# Side-chain swaps in a minibinder against bacterial arsenate reductase

The target was a bacterial arsenate reductase: MKVLKLFGITSCDSCKSAQRWLEEHDIEYQFHDLRQDGLEVQMLERWSDNLGWEKLLNKRSLTWRRIPEMDRENLTKARAIALMLENSTLVKRPVLERGKFTGVGFSADGYARVFKKDGR

The starting design was a 71-residue minibinder: SAEARRRRFKRAQRELLWAIADPNVTVEELEQILQKIARMQKEYADNPKYSRALRTVRGIAERELAARKAQ

Co-folded model of the target and the binder:
């Protein structure tokens, strides 16, 4: 059975909601705090491969809006990873990882669908 | 100190990634980047976390190099 991992920031409301939902449903998981435990390049590479870097990138963040437009245009996977590693607020939160499945954000309906198929 | 070593690693990693991801990066520059990564792999061989990260950065650089050579 694959280890379930949740990546986020303790103070993030969506991250708190995801943790509560998992705990209420008796689902074991490992939490990785992106500020305290760090954001690593291999995480971004793996999430980009499994989910897609375009879906991982938080274009609604204030950090994104402050990046010069020329630096935001014609992004590649490599450049998106470089931006996200430098600016962790550019990564959508939380990231849910279960084997090769990768999801971002939290909704109760979304999580229910992810775990319902597995009999959890 | 371990913290100073960590900060030096993180700075070097960021600099490598920015250089690799530069839209104007040349084949010669990517080859120089790969040489620097190899030196860092030797320097940080004692640390599994840094070694893992360097393998990832090397992979990114190798893919960019291959893409440019195929042009």

The site on the target was largely helical, with the nonpolar Val41, Ala78, Ala82, Leu83 and Leu85 set among the polar Glu40, Gln42, Glu45, Lys77, Arg79 and Glu86. The binder met it with its first and third helices. All structures and effects on binding described here were computed by a predictive model, and none was measured.

## 1. R14F

The R14F mutant ranked level with the starting design, which remained the current lead. Arg14, on the binder's first helix, had formed a salt bridge with target Glu86. Phenylalanine gave up that pairing but lay against target Ala82 and Glu86. The new packing, with hydrogen bonds gained elsewhere, may have offset the loss.

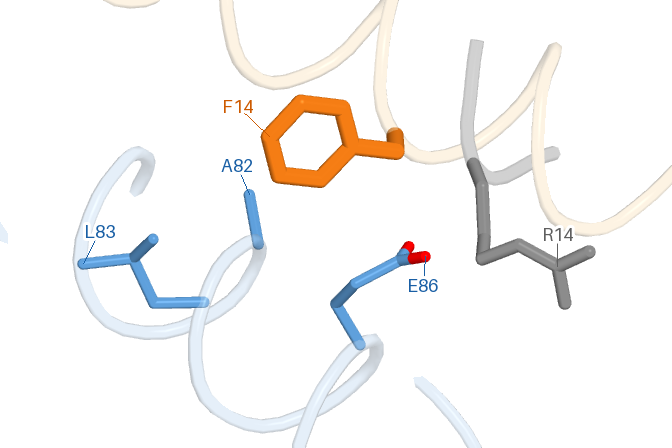
R14F beside target Ala82, Leu83 and Glu86, with the old side chain gray, the new one orange and target residues blue. In every panel, a dashed line is a polar contact in that particular model; the text counts only contacts that most of the models share.

## 2. Q13M

Q13M scored below the starting design. Binder Gln13 had rested on target Leu85, whereas methionine only grazed Val41. Binder Leu17 picked up contacts with target Ala82 and Leu85, but these evidently did not compensate.

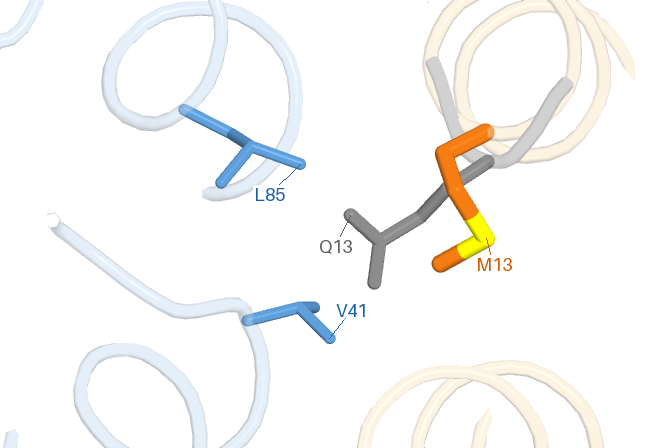
Q13M with target Val41 and Leu85.

## 3. T56Y

The T56Y swap gave a far poorer predicted binder. Thr56, on the binder's third helix, had fitted against target Val41, Gln42 and Glu45. With tyrosine there, the binder could not be placed reliably, suggesting that the space was too small for an aromatic ring.

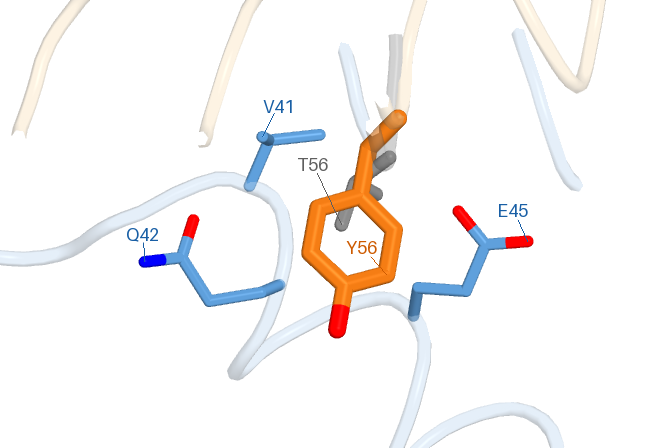
T56Y with target Val41, Gln42 and Glu45.

## 4. Q13E/N24K

The double mutant Q13E/N24K ranked better and became the current lead. Binder Glu13 leaned on target Leu85 as the similarly shaped glutamine had, and loop position 24 made no lasting target contact before or after. The contacts did not explain the gain, and neither swap could be credited alone.

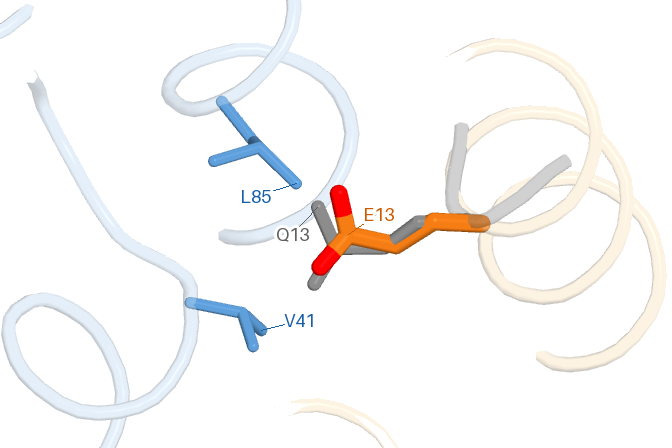
Q13E with target Val41 and Leu85.

## 5. T56Y

Repeated on the new lead, T56Y ranked far worse. The threonine's fit against target Val41, Gln42 and Glu45 again gave way to an uncertain binding geometry. The swaps at binder positions 13 and 24 had apparently done nothing to make room for the ring.

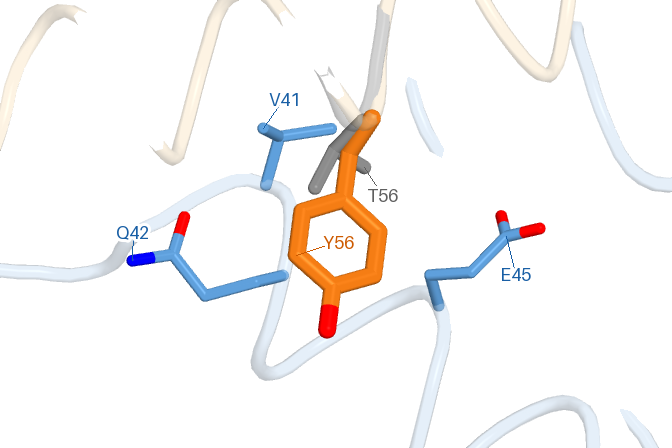
T56Y among target Val41, Gln42 and Glu45.

## 6. I60V

I60V was predicted to bind much more weakly than the current lead. Ile60, on the binder's third helix, had only brushed target Val41, Glu45 and Ala78. Valine, shorter by a carbon, no longer reached Val41. It may have left a gap, although so faint a contact hardly explained so large a drop.

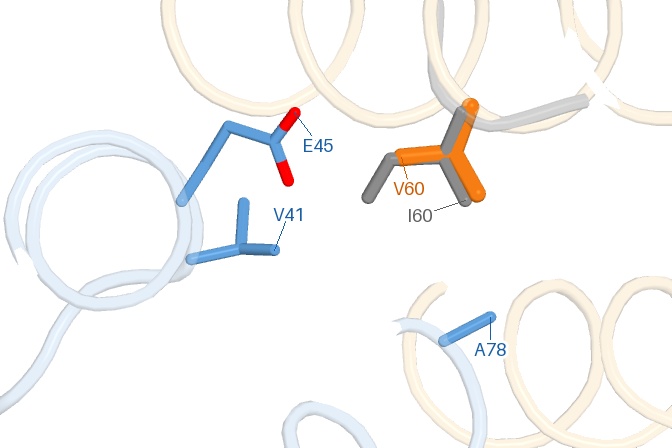
I60V with target Val41, Glu45 and Ala78.

## 7. E13L

The E13L mutant ranked worse than the current lead. Binder Glu13 had packed against target Leu85, which leucine merely skimmed. As with methionine, a more hydrophobic side chain at this position did not bring closer contact with its nonpolar neighbor.

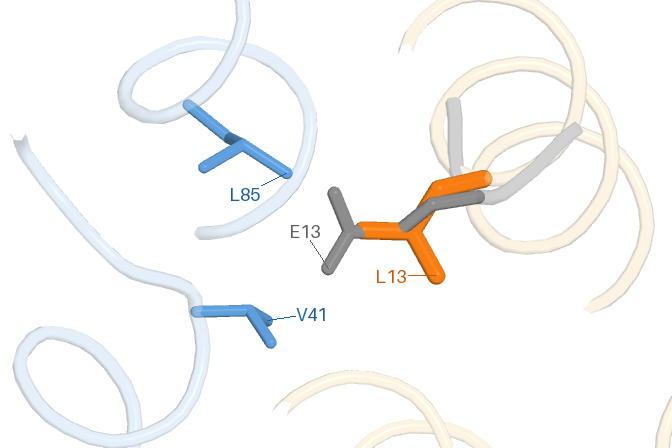
E13L with target Val41 and Leu85.

## 8. R52H

R52H scored above the current lead and was carried forward. Arginine and histidine both lay against target Gln42 from the binder's third helix. The differences appeared on the first helix, where Lys10 gained a salt bridge to target Glu40, while binder Glu13 left Leu85 and approached the like charge of Glu40. The benefit may therefore have come indirectly, from a shift in how the binder sat.

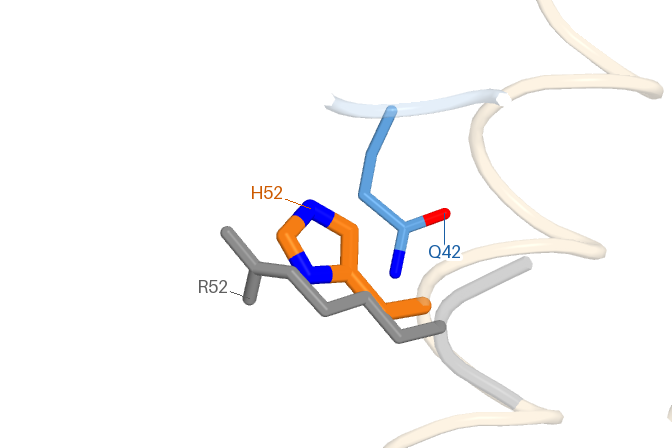
R52H with target Gln42.

## 9. A21R

With A21R, the design ranked far worse. Ala21, at the end of the binder's first helix, had been tucked against target Ala78 and Arg79, and the mutant had no dependable placement on the target. Arginine was probably too bulky for so close an approach, and its charge may also have been repelled by Arg79.

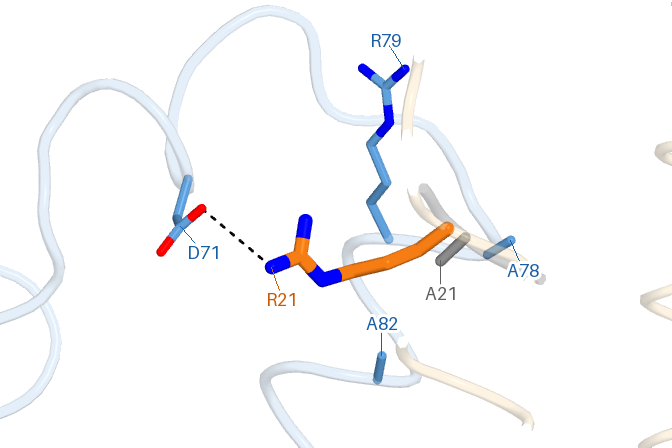
A21R with target Asp71, Ala78, Arg79 and Ala82.

## 10. A21G

A21G was predicted to bind more tightly and became the current lead. The alanine's packing against target Ala78 and Arg79 was replaced by a hydrogen bond from the glycine backbone to target Thr76. Removing the methyl group plausibly let the main chain draw closer.

Other contacts shifted too. Binder Glu13 moved away from target Glu40 and onto Val41 and Leu85, binder Trp18 exchanged target Ala82 for Asp71, and binder Leu17 lost touch with target Ile81.

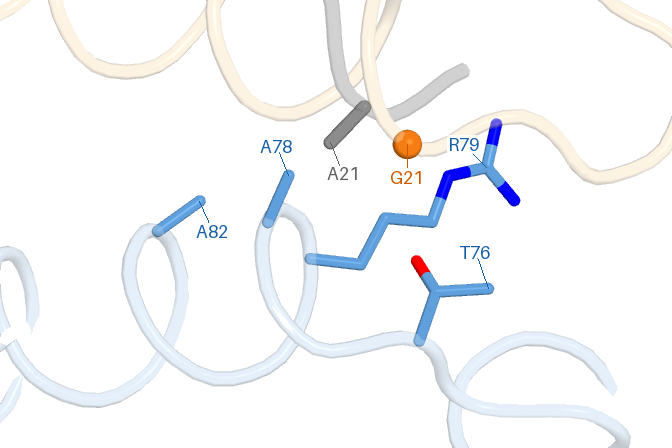
A21G with target Thr76, Ala78, Arg79 and Ala82.

## 11. I60L

The I60L mutant scored about the same as the current lead and was not kept. Leucine preserved the isoleucine's contact with target Glu45 and added Lys77, while binder Arg14 formed a salt bridge with target Glu86. Set beside the valine result, this suggested that side-chain size mattered more here than branching.

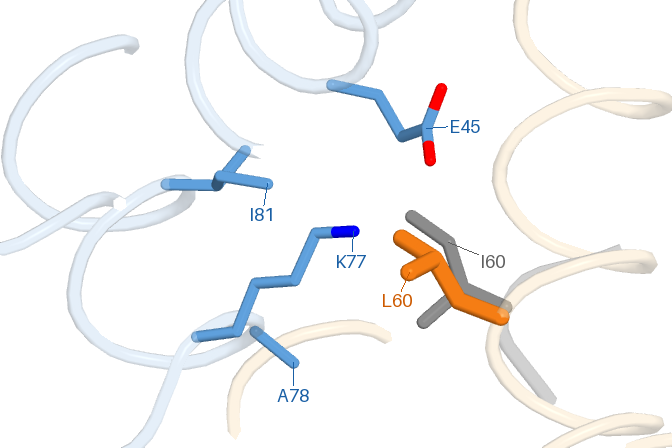
I60L with target Glu45, Lys77, Ala78 and Ile81.

## 12. W18R

W18R made a much poorer predicted binder. Binder Trp18 had spread across target Asp71, Arg79 and Leu83, with a backbone hydrogen bond to Arg79. Arginine traded these for a salt bridge to target Glu86, and binder Asp22 lost its own bridge to Arg79. The new ion pair seemed a poor substitute for the broad indole ring.

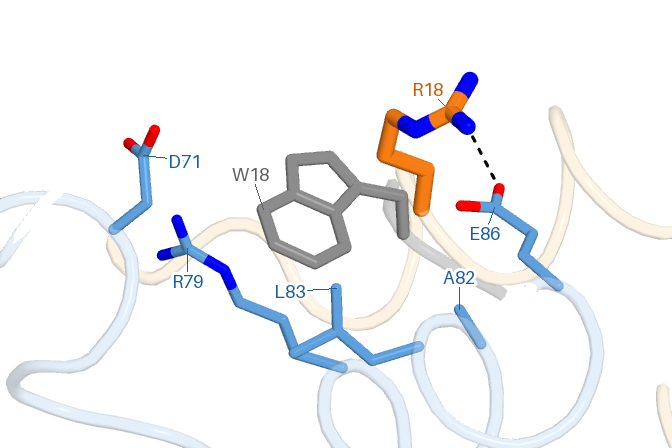
W18R with target Asp71, Arg79, Ala82, Leu83 and Glu86.

## 13. A53Y

A53Y ranked alongside the current lead, which stayed in place. Binder Ala53 had scarcely reached target Val41 and Gln42, whereas tyrosine packed against both and hydrogen-bonded to Glu40. However, binder Lys10 lost its salt bridge to Glu40 and binder Val57 its contact with Val41, so the ring appeared mostly to take over existing partners.

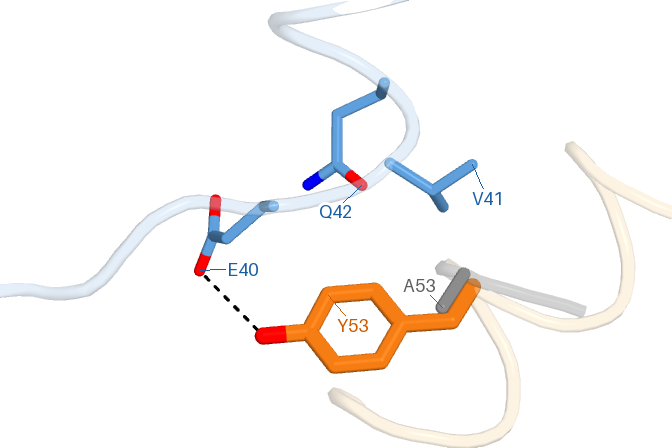
A53Y with target Glu40, Val41 and Gln42.

## 14. E13I/L17M

Predicted binding was essentially unchanged by E13I/L17M, and the pair was set aside. Binder Ile13 kept the contact with target Val41 but not Leu85. Where binder Leu17 had rested on target Ala82, the flexible methionine also reached Val41, Ala78 and Ile81. A loss at one position may have cancelled a gain at the other, but the swaps were not tested apart.

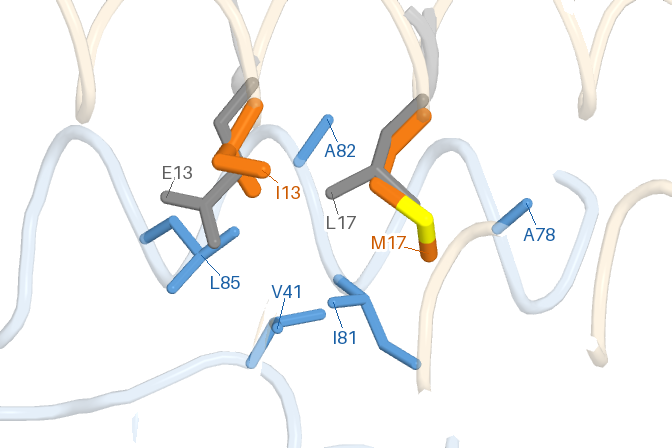
E13I/L17M with target Val41, Ala78, Ile81, Ala82 and Leu85.

## 15. P23D/H52R

P23D/H52R scored on a par with the current lead and was not adopted. In the binder's loop, Pro23 had grazed target Asn74, Thr76 and Arg79, and aspartate grazed only Asn74. The restored Arg52 still met target Gln42, while binder Lys10 lost its bridge to target Glu40. The contacts left unclear why undoing R52H carried no net cost in this setting.

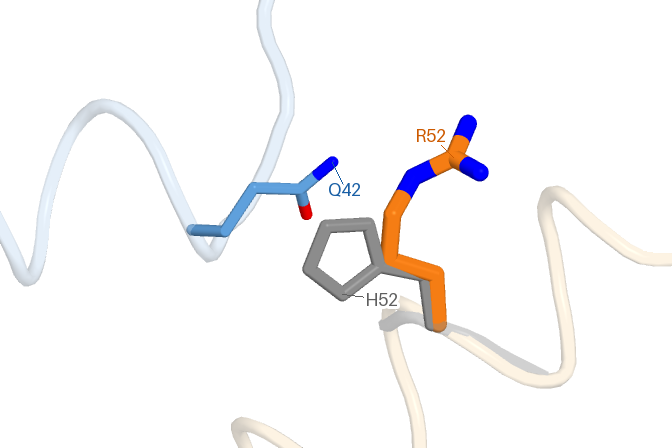
H52R with target Gln42.

## 16. I60H

The I60H swap ranked neither better nor worse, leaving the lead unchanged. Histidine kept the packing against target Glu45, added a hydrogen bond to it and reached Lys77. Nearby, binder Thr56 and Val57 parted from target Gln42 and Val41, respectively. A polar side chain thus seemed acceptable here if it was large enough.

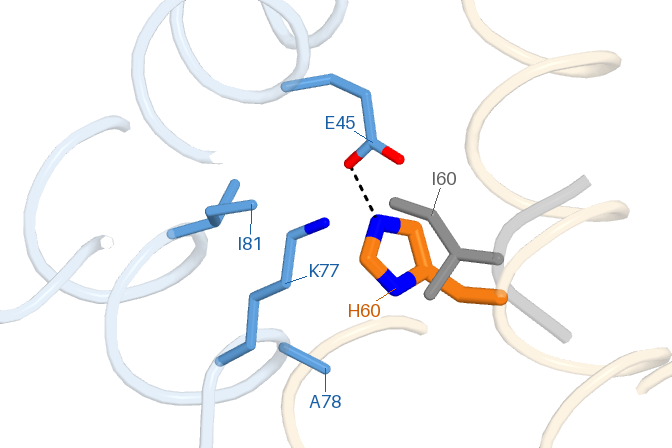
I60H with target Glu45, Lys77, Ala78 and Ile81.

## 17. H52L

H52L was predicted to bind about as tightly as the current lead, and histidine was retained. Leucine lay against target Gln42 just as histidine had. This contact apparently did not depend on the ring or its ability to form hydrogen bonds.

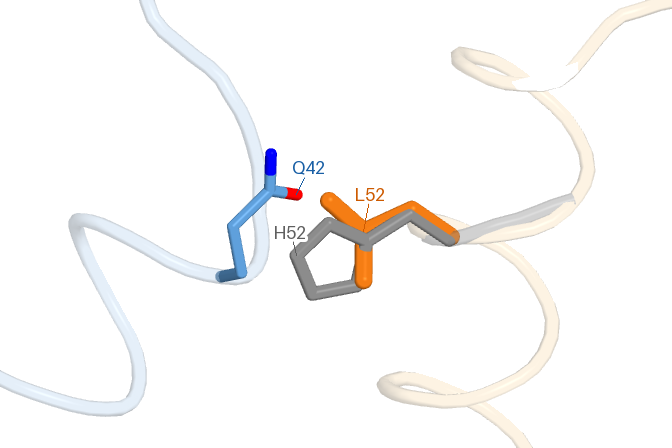
H52L with target Gln42.

## 18. W18K

The W18K mutant scored far below the current lead. Lysine still touched target Arg79 and paired with Glu86, but lacked the tryptophan's contacts with Asp71 and Leu83. Binder Asp22 again lost its salt bridge to Arg79, suggesting that the indole also helped hold that target side chain in position.

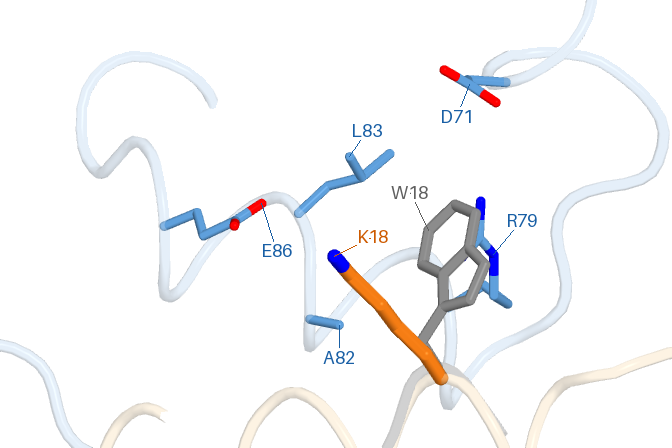
W18K with target Asp71, Arg79, Ala82, Leu83 and Glu86.

## 19. R14H

R14H ranked level with the current lead and was not carried forward. Binder Arg14 had lain along target Leu85 and Glu86, whereas histidine contacted Ala82. Binder Lys10 and Glu13 also lost their contacts with target Glu40 and Val41, respectively. As with phenylalanine, the position tolerated a ring in place of arginine.

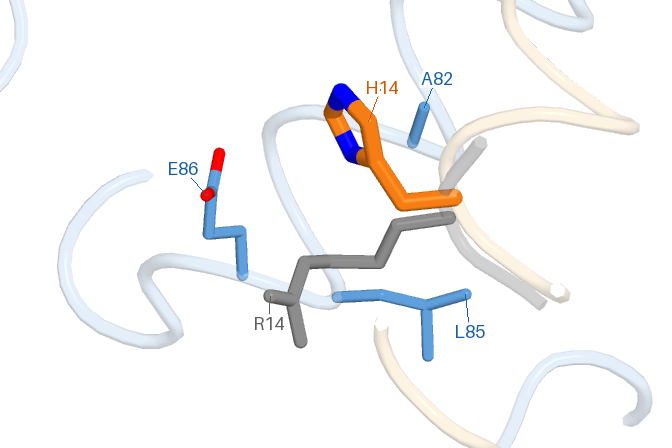
R14H with target Ala82, Leu85 and Glu86.

## The resulting design

The best design was mutant 10, which carried Q13E/A21G/N24K/R52H, had a confidently predicted interface and ranked far better than the start: SAEARRRRFKRAERELLWAIGDPKVTVEELEQILQKIARMQKEYADNPKYSHALRTVRGIAERELAARKAQ

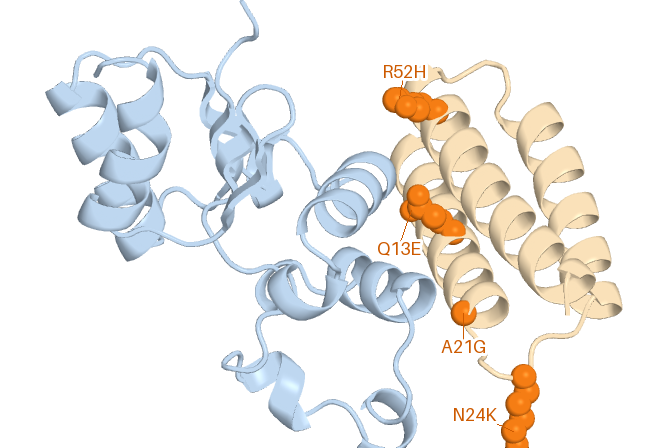
The whole final complex, with the target pale blue, the binder pale orange and side chains that differ from the start as orange spheres.

## What the predictions favored

On the binder's first helix, the predictions favored tryptophan at position 18, covering target Asp71, Arg79 and Leu83, with Asp22 in the following loop paired to Arg79. Position 21 did best as glycine, its backbone bonded to target Thr76. At position 13, beside target Val41 and Leu85, glutamate or glutamine fared better than the hydrophobic swaps tried singly.

On the third helix, they favored the compact Thr56 against target Val41, Gln42 and Glu45, and a side chain larger than valine at position 60, where isoleucine, leucine and histidine all served. Histidine or leucine suited position 52, next to target Gln42. Binder Lys10 and Arg63 paired with target Glu40 and Glu45, though neither was varied, and positions 14 and 53 tolerated the swaps tried.

The changes to avoid were a long basic side chain at 18 or 21, tyrosine at 56 and shortening at 60. Added contacts often brought no predicted gain, and the largest penalties came where a side chain's size or shape appeared not to fit the target surface.